The target was putative translation initiation factor 1 (eIF-1/SUI1) from Pseudomonadota.

Target sequence: MCKQAAAPSGDGVARVRRETKGRKGKGVTTIAGLALEPLALAQLGKALKAQCGSGGTVKDGVIEIQGDHVEKVMTHLKQQGFSVKKSGG

Starting antibody Fv, numbered sequentially along each chain: VH: QVQLVESGGGVVRPGRSLRLSCAASGFTFSNFNMNWVRQAPGKGLEWVAYIDNDGDDKYYRDSVKGRFTISRDDSKNTLYLQMNSLRTEDTAVYYCARLNGIGVPSSSGSNENYVWGLGTTVTVSS VL: DIVMTQSPLSLSVTPGEPASISCRSSQSLVNLYLLNPVDWYLQKPGHSPQLLIYLASNRASGVPDRFSGSGSGTEYTLKISRVEAEDVGVYYCMQRIQKPYTFGQGTKLEIK

Every structure and binding outcome described here was predicted by computation rather than measured.

## Heavy-chain N33Y

Heavy-chain N33Y was assessed and was predicted to underperform the starting design, which remained the running best. The substitution replaced a small amide in CDR-H1 with a bulky aromatic ring. Neither design could be placed reliably on the target, so contacts could not explain the decline.

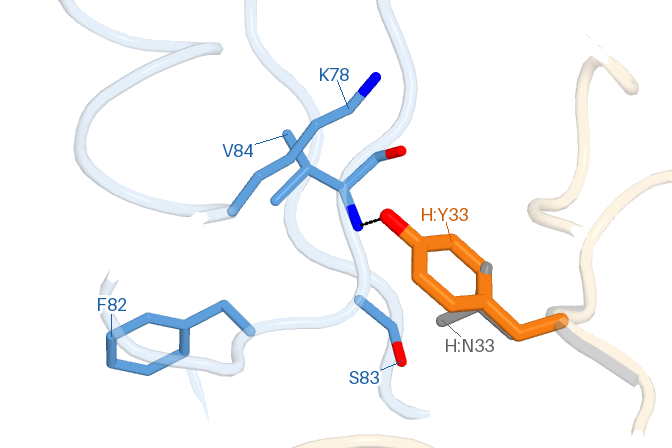
Heavy-chain N33Y, with the old binder laid onto the new pose, the old side chain in gray, the new one in orange and target K78, F82, S83 and V84 in blue. Each close-up shows one of several predicted models, with close polar atoms joined by dashes; the text counts only contacts that most of the models share.

## Heavy-chain G103M

With heavy-chain G103M, the complex was expected to be about as stable as before. Methionine added a hydrophobic side chain at a flexible point in CDR-H3, but the binding mode stayed uncertain, and the substitution was not kept.

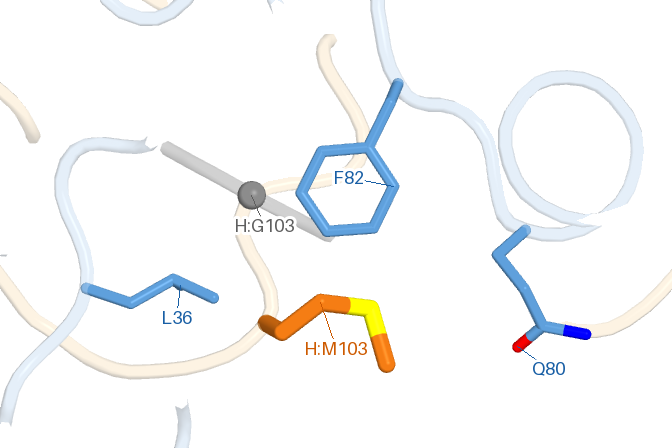
Heavy-chain G103M with target L36, Q80 and F82, the old binder overlaid on the new pose.

## Heavy-chain N31W and I102F

After heavy-chain N31W and I102F, predicted binding was reduced. Both introduced aromatic bulk, in CDR-H1 and CDR-H3 respectively. Their effects could not be separated or traced to a dependable pose, and the starting design was retained.

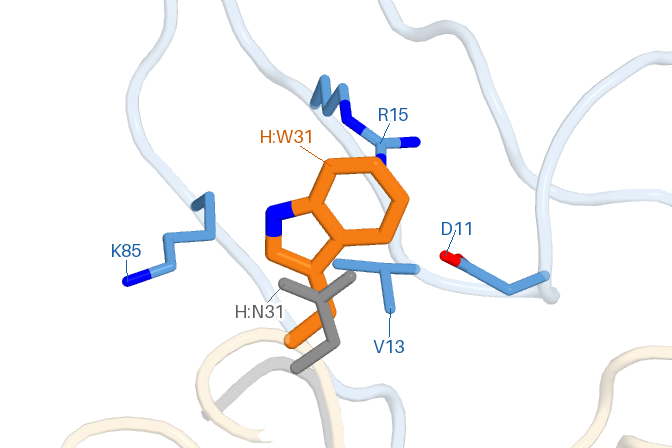
Heavy-chain N31W with target D11, V13, R15 and K85.

## Heavy-chain N53H

Introduced into the binder, heavy-chain N53H compromised the computed affinity and was dropped. Histidine preserved hydrogen-bonding capacity at this CDR-H2 position but changed its size and geometry. With no settled pose, the cause remained unclear.

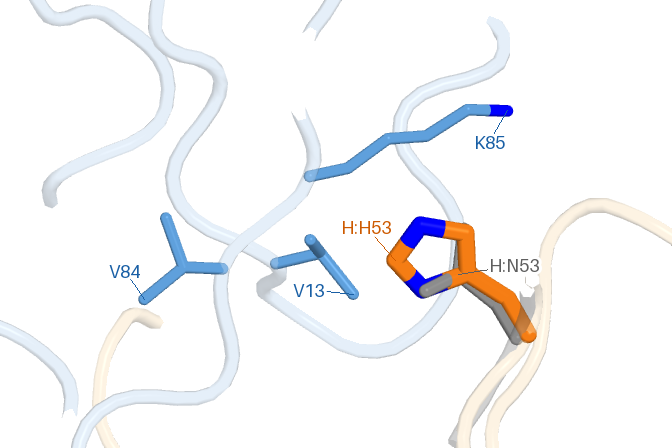
Heavy-chain N53H with target V13, V84 and K85, the old binder overlaid on the new pose.

## Heavy-chain D54G and G103A

Against the running best, heavy-chain D54G and G103A were predicted to leave binding essentially unchanged. The pair removed a negative charge from CDR-H2 and added a methyl group to CDR-H3. The binder's placement remained unresolved, and neither substitution was carried forward.

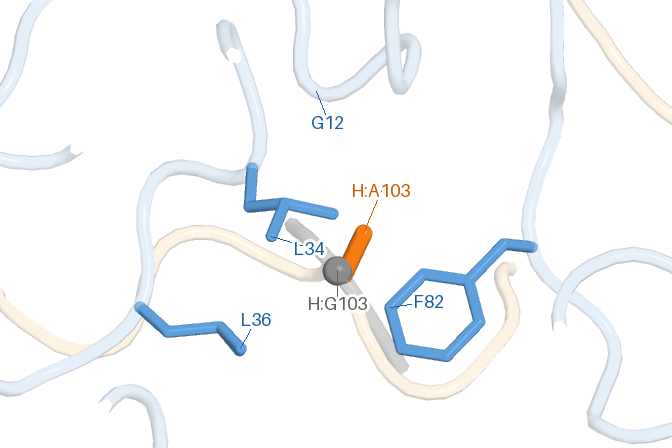
Heavy-chain G103A with target G12, L34, L36 and F82.

## Heavy-chain N33W

The binder with heavy-chain N33W was expected to bind about as avidly as the running best and was not adopted. Tryptophan thus fared better than the smaller tyrosine at this CDR-H1 position, which argued against a simple size rule. No trustworthy contacts were available to explain the difference.

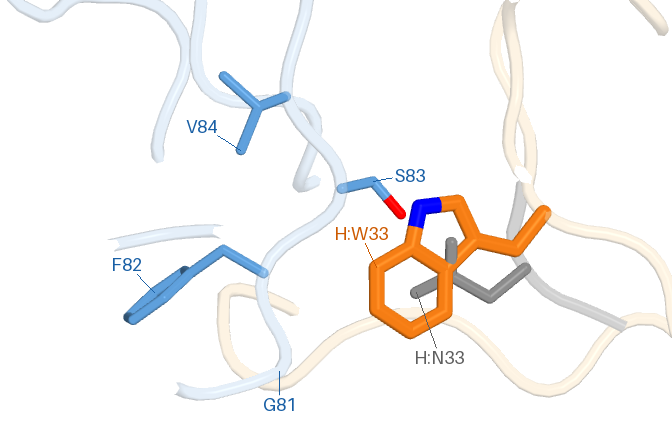
Heavy-chain N33W with target G81, F82, S83 and V84.

## Heavy-chain N31W and D54V

When heavy-chain N31W and D54V were assessed together, the mutant was predicted to underperform the running best. Polar side chains in CDR-H1 and CDR-H2 became hydrophobic, and no reliable pose emerged. Both mutants containing N31W had now been rejected, although neither isolated its effect.

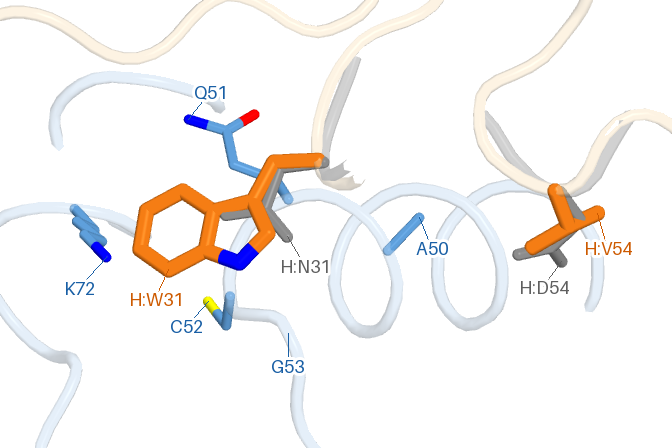
Heavy-chain N31W and D54V with target A50, Q51, C52, G53 and K72, the old binder overlaid on the new pose.

## Heavy-chain N31Q and light-chain Y33W

Once the binder acquired heavy-chain N31Q and light-chain Y33W, the modelled complex was less stable. Each substitution enlarged a side chain while keeping its class, an amide in CDR-H1 and an aromatic in CDR-L1. The interface was too uncertain to assign a cause, and the starting design stood.

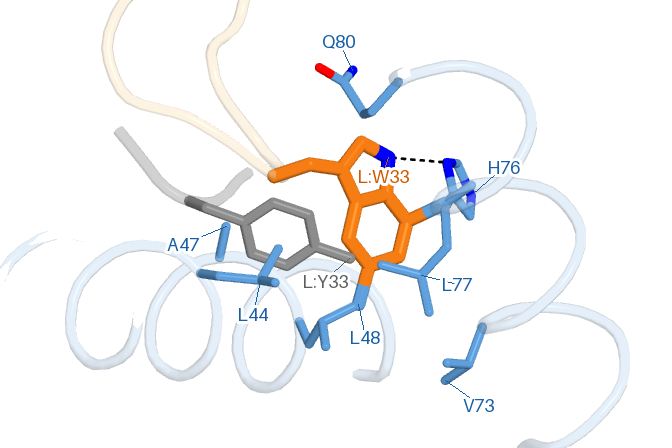
Light-chain Y33W with target L44, A47, H76 and Q80 among the residues drawn, the old binder overlaid on the new pose.

## Heavy-chain D57L

Predicted binding improved after heavy-chain D57L, and this mutant became the running best. Unlike the starting design, it adopted a well-defined pose, in which L57 of CDR-H2 rested against K78 on a target helix. Lysine carries its charge at the end of a hydrocarbon stem, which can make a good partner for leucine. That packing, the removal of the aspartate, or both may have helped to settle the complex.

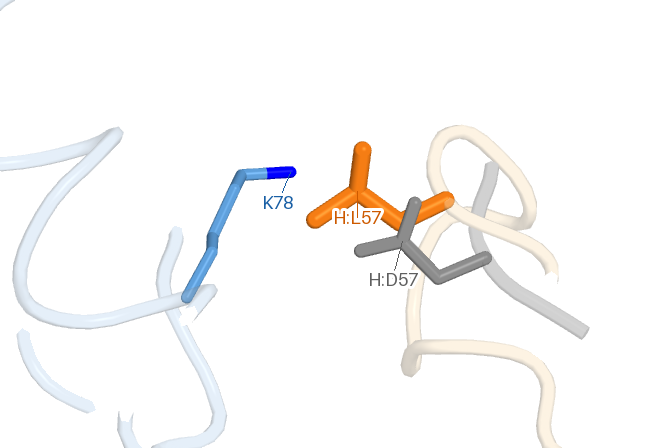
Heavy-chain D57L with target K78.

## Heavy-chain N33F

Placed in the new running best, heavy-chain N33F lowered the predicted affinity and was discarded. N33 had hydrogen-bonded to the backbone of target loop residues G81 and F82, whereas the mutant could not be positioned with confidence. A phenyl ring cannot make those bonds, which plausibly explained the loss. The earlier neutral result with tryptophan came from a design that had no defined pose to lose.

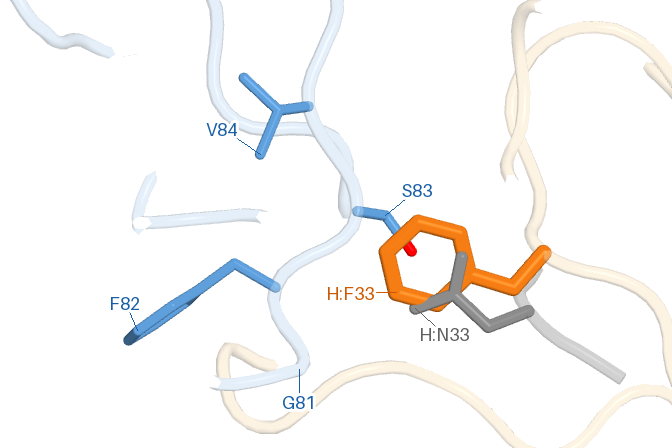
Heavy-chain N33F with target G81, F82, S83 and V84.

## Heavy-chain N31R

Compared with the running best, heavy-chain N31R was predicted to make a poorer binder and was not kept. N31 had lain against target V13, hydrogen-bonded to target K85 and made a backbone hydrogen bond to target S83. With arginine, the pose became uncertain. A long, positively charged side chain probably suited this site beside a lysine less well than a short, neutral amide.

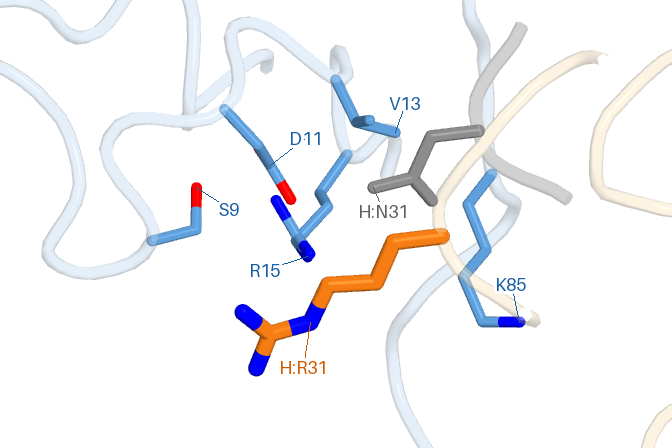
Heavy-chain N31R with target S9, D11, V13, R15 and K85.

## Heavy-chain L57W

The mutant carrying heavy-chain L57W was expected to bind about as tightly as the running best, so leucine stayed. Tryptophan extended the packing from target K78 to T75 and Q79 as well. Since the wider contact brought no clear advantage, leucine apparently already supplied what this position needed.

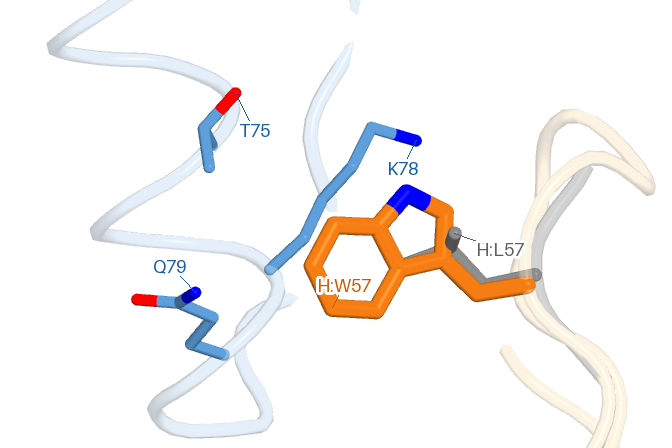
Heavy-chain L57W with target T75, K78 and Q79.

## Heavy-chain P105M

On assessment, heavy-chain P105M was predicted to perform like the running best and was not carried forward. P105 in CDR-H3 had only grazed target A35. Methionine, which has the backbone NH that proline lacks, formed a main-chain hydrogen bond with the A35 backbone and packed against L36 and E37 in the same target loop. Heavy-chain V104 also gained contact with target G12. The contacts did not explain why these additions yielded no net benefit.

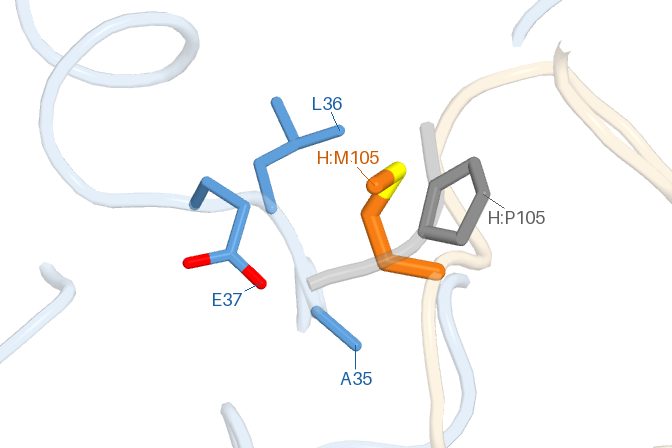
Heavy-chain P105M with target A35, L36 and E37.

## Heavy-chain N53Q and S106N

With heavy-chain N53Q and S106N, the complex was predicted to be less stable, and the pair was dropped. N53 had hydrogen-bonded to the backbone of V84 in a target strand, while S106 in CDR-H3 had made no consistent contact. The mutant lacked a dependable pose. Glutamine's extra methylene may have displaced the amide from its backbone partner, but an effect of S106N on loop shape could not be excluded.

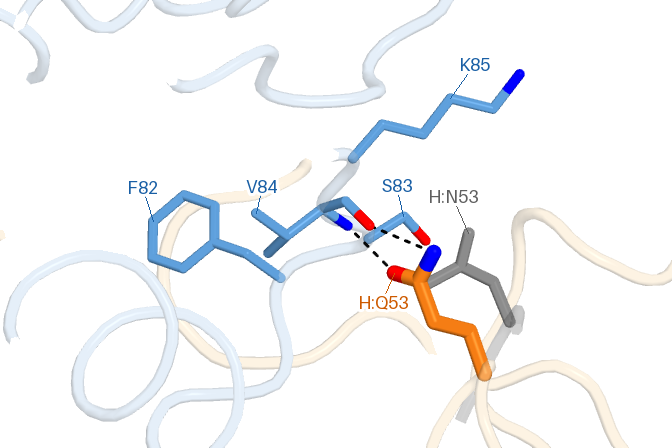
Heavy-chain N53Q with target F82, S83, V84 and K85.

## Heavy-chain N31E and N53L

Computed binding fell after heavy-chain N31E and N53L, leaving the running best unchanged. N31 had engaged target V13, S83 and K85, and N53 the backbone of target V84, but the mutant's placement was unreliable. Leucine has no side-chain group for hydrogen bonding, and any attraction between glutamate and K85 was apparently insufficient. Either substitution, or both, could have been responsible.

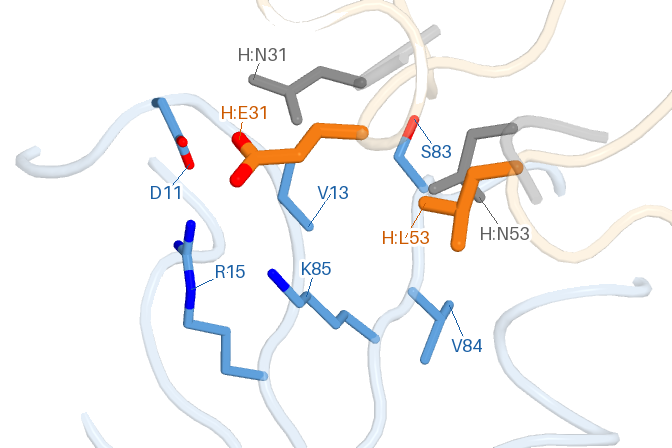
Heavy-chain N31E and N53L with target D11, V13, R15, S83, V84 and K85.

## Heavy-chain F32A and P105T

Introduced together, heavy-chain F32A and P105T greatly improved the predicted affinity, and both entered the running best. Position 32 in CDR-H1 made only glancing contact with target S83 before and after. T105 replaced proline's marginal contact with a main-chain hydrogen bond to the target A35 backbone, side-chain hydrogen bonds to the backbone of target A35 and E37, and packing against target L36.

Methionine had made the main-chain bond and the L36 contact without benefit, so the threonine hydroxyl was a plausible contributor. However, removing the F32 ring might have altered how the binder's loops sat, and neither substitution was tested alone.

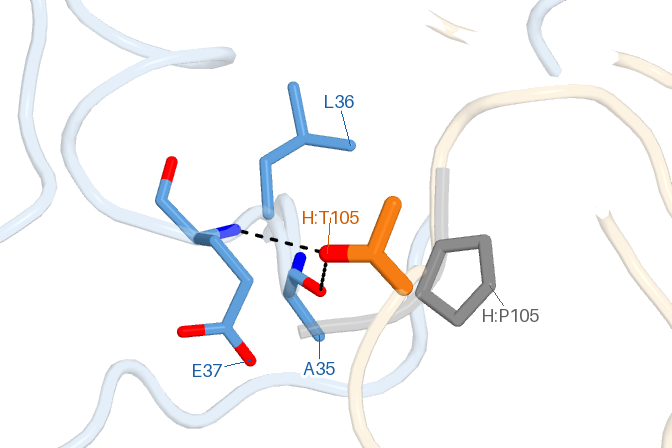
Heavy-chain P105T with target A35, L36 and E37.

## Heavy-chain N31Q and I102F

Against the running best, heavy-chain N31Q and I102F were predicted to give a far poorer binder and were rejected. Q31 kept the contacts that N31 made in this background with target D11, V13 and S83, but lost the hydrogen bond to K85, as did heavy-chain S30. F102 spread over target Q80, G81 and F82, where isoleucine had packed against F82 alone.

Elsewhere, heavy-chain G103 lost its main-chain hydrogen bond with target A35, and heavy-chain V104 shifted from A35 to E37. Heavy-chain L57 and T105 gained packing against target Q79 and A35 respectively. The added packing seemingly failed to offset the lost hydrogen bonds, although each substitution's share was unknown.

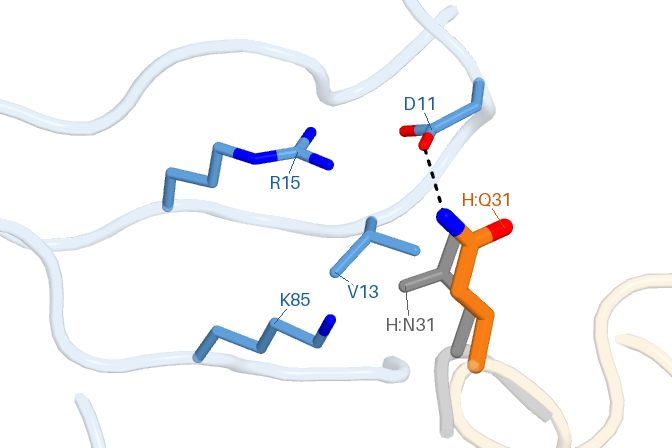
Heavy-chain N31Q with target D11, V13, R15 and K85.

## Heavy-chain D52N and D56S

The binder with heavy-chain D52N and D56S was expected to bind more avidly than the running best and replaced it. Position 52 only brushed target K78 in either form. Position 56 gave up a salt bridge with K78 for a faint contact, while heavy-chain N100 gained a hydrogen bond to target S83. Removing these charges may have eased repulsion within the acidic CDR-H2 or lowered the cost of shedding water on binding. The gain could be credited only to the pair.

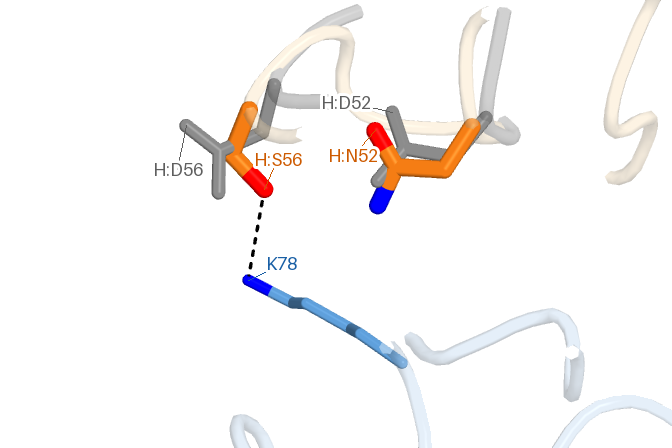
Heavy-chain D52N and D56S with target K78.

## The best design

The best design overall carried heavy-chain F32A, D52N, D56S, D57L and P105T, with the light chain unchanged. It had a confidently modelled interface and was predicted to bind far better than the starting design.

Final sequence: VH: QVQLVESGGGVVRPGRSLRLSCAASGFTFSNANMNWVRQAPGKGLEWVAYINNDGSLKYYRDSVKGRFTISRDDSKNTLYLQMNSLRTEDTAVYYCARLNGIGVTSSSGSNENYVWGLGTTVTVSS VL: DIVMTQSPLSLSVTPGEPASISCRSSQSLVNLYLLNPVDWYLQKPGHSPQLLIYLASNRASGVPDRFSGSGSGTEYTLKISRVEAEDVGVYYCMQRIQKPYTFGQGTKLEIK

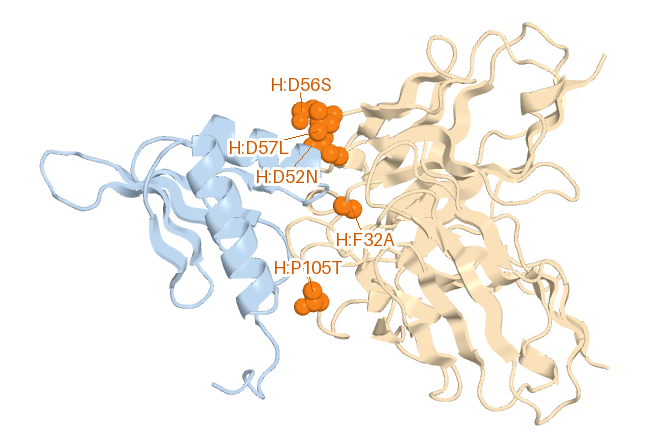
The whole final complex, with the target in pale blue, the binder in pale orange and the side chains that differ from the start as orange spheres.

## What the predictions favored

Along target G81 to K85, the predictions favored short, neutral hydrogen-bonding side chains. In the final complex, heavy-chain S30 and N31 bonded to target K85, heavy-chain N33 to the G81 backbone and S83, heavy-chain N53 to the V84 backbone, and heavy-chain N100 to S83. At target A35, they favored main-chain pairing through heavy-chain G103 and T105, supported by the threonine hydroxyl and packing from heavy-chain V104.

Around target K78, the preferred arrangement was a hydrophobic residue at heavy-chain 57, where leucine sufficed, and a less acidic CDR-H2 that kept a salt bridge through D54. Further packing came from heavy-chain I102 on target F82 and light-chain L34 on target Q43. Light-chain Y33 lay against target Q43, L44, A47, Q80 and F82 and hydrogen-bonded to H76. Hydrophobic or aromatic side chains appeared to suit these three positions, though none was varied alone.

The predictions argued against replacing the interface asparagines. Every mutant altering heavy-chain N31 or N53 fared worse, albeit usually with a second substitution, and aromatics at heavy-chain 33 never helped. They also gave no support to crowding aspartates around a target lysine, or to enlarging side chains merely to add contact, particularly at the expense of existing hydrogen bonds.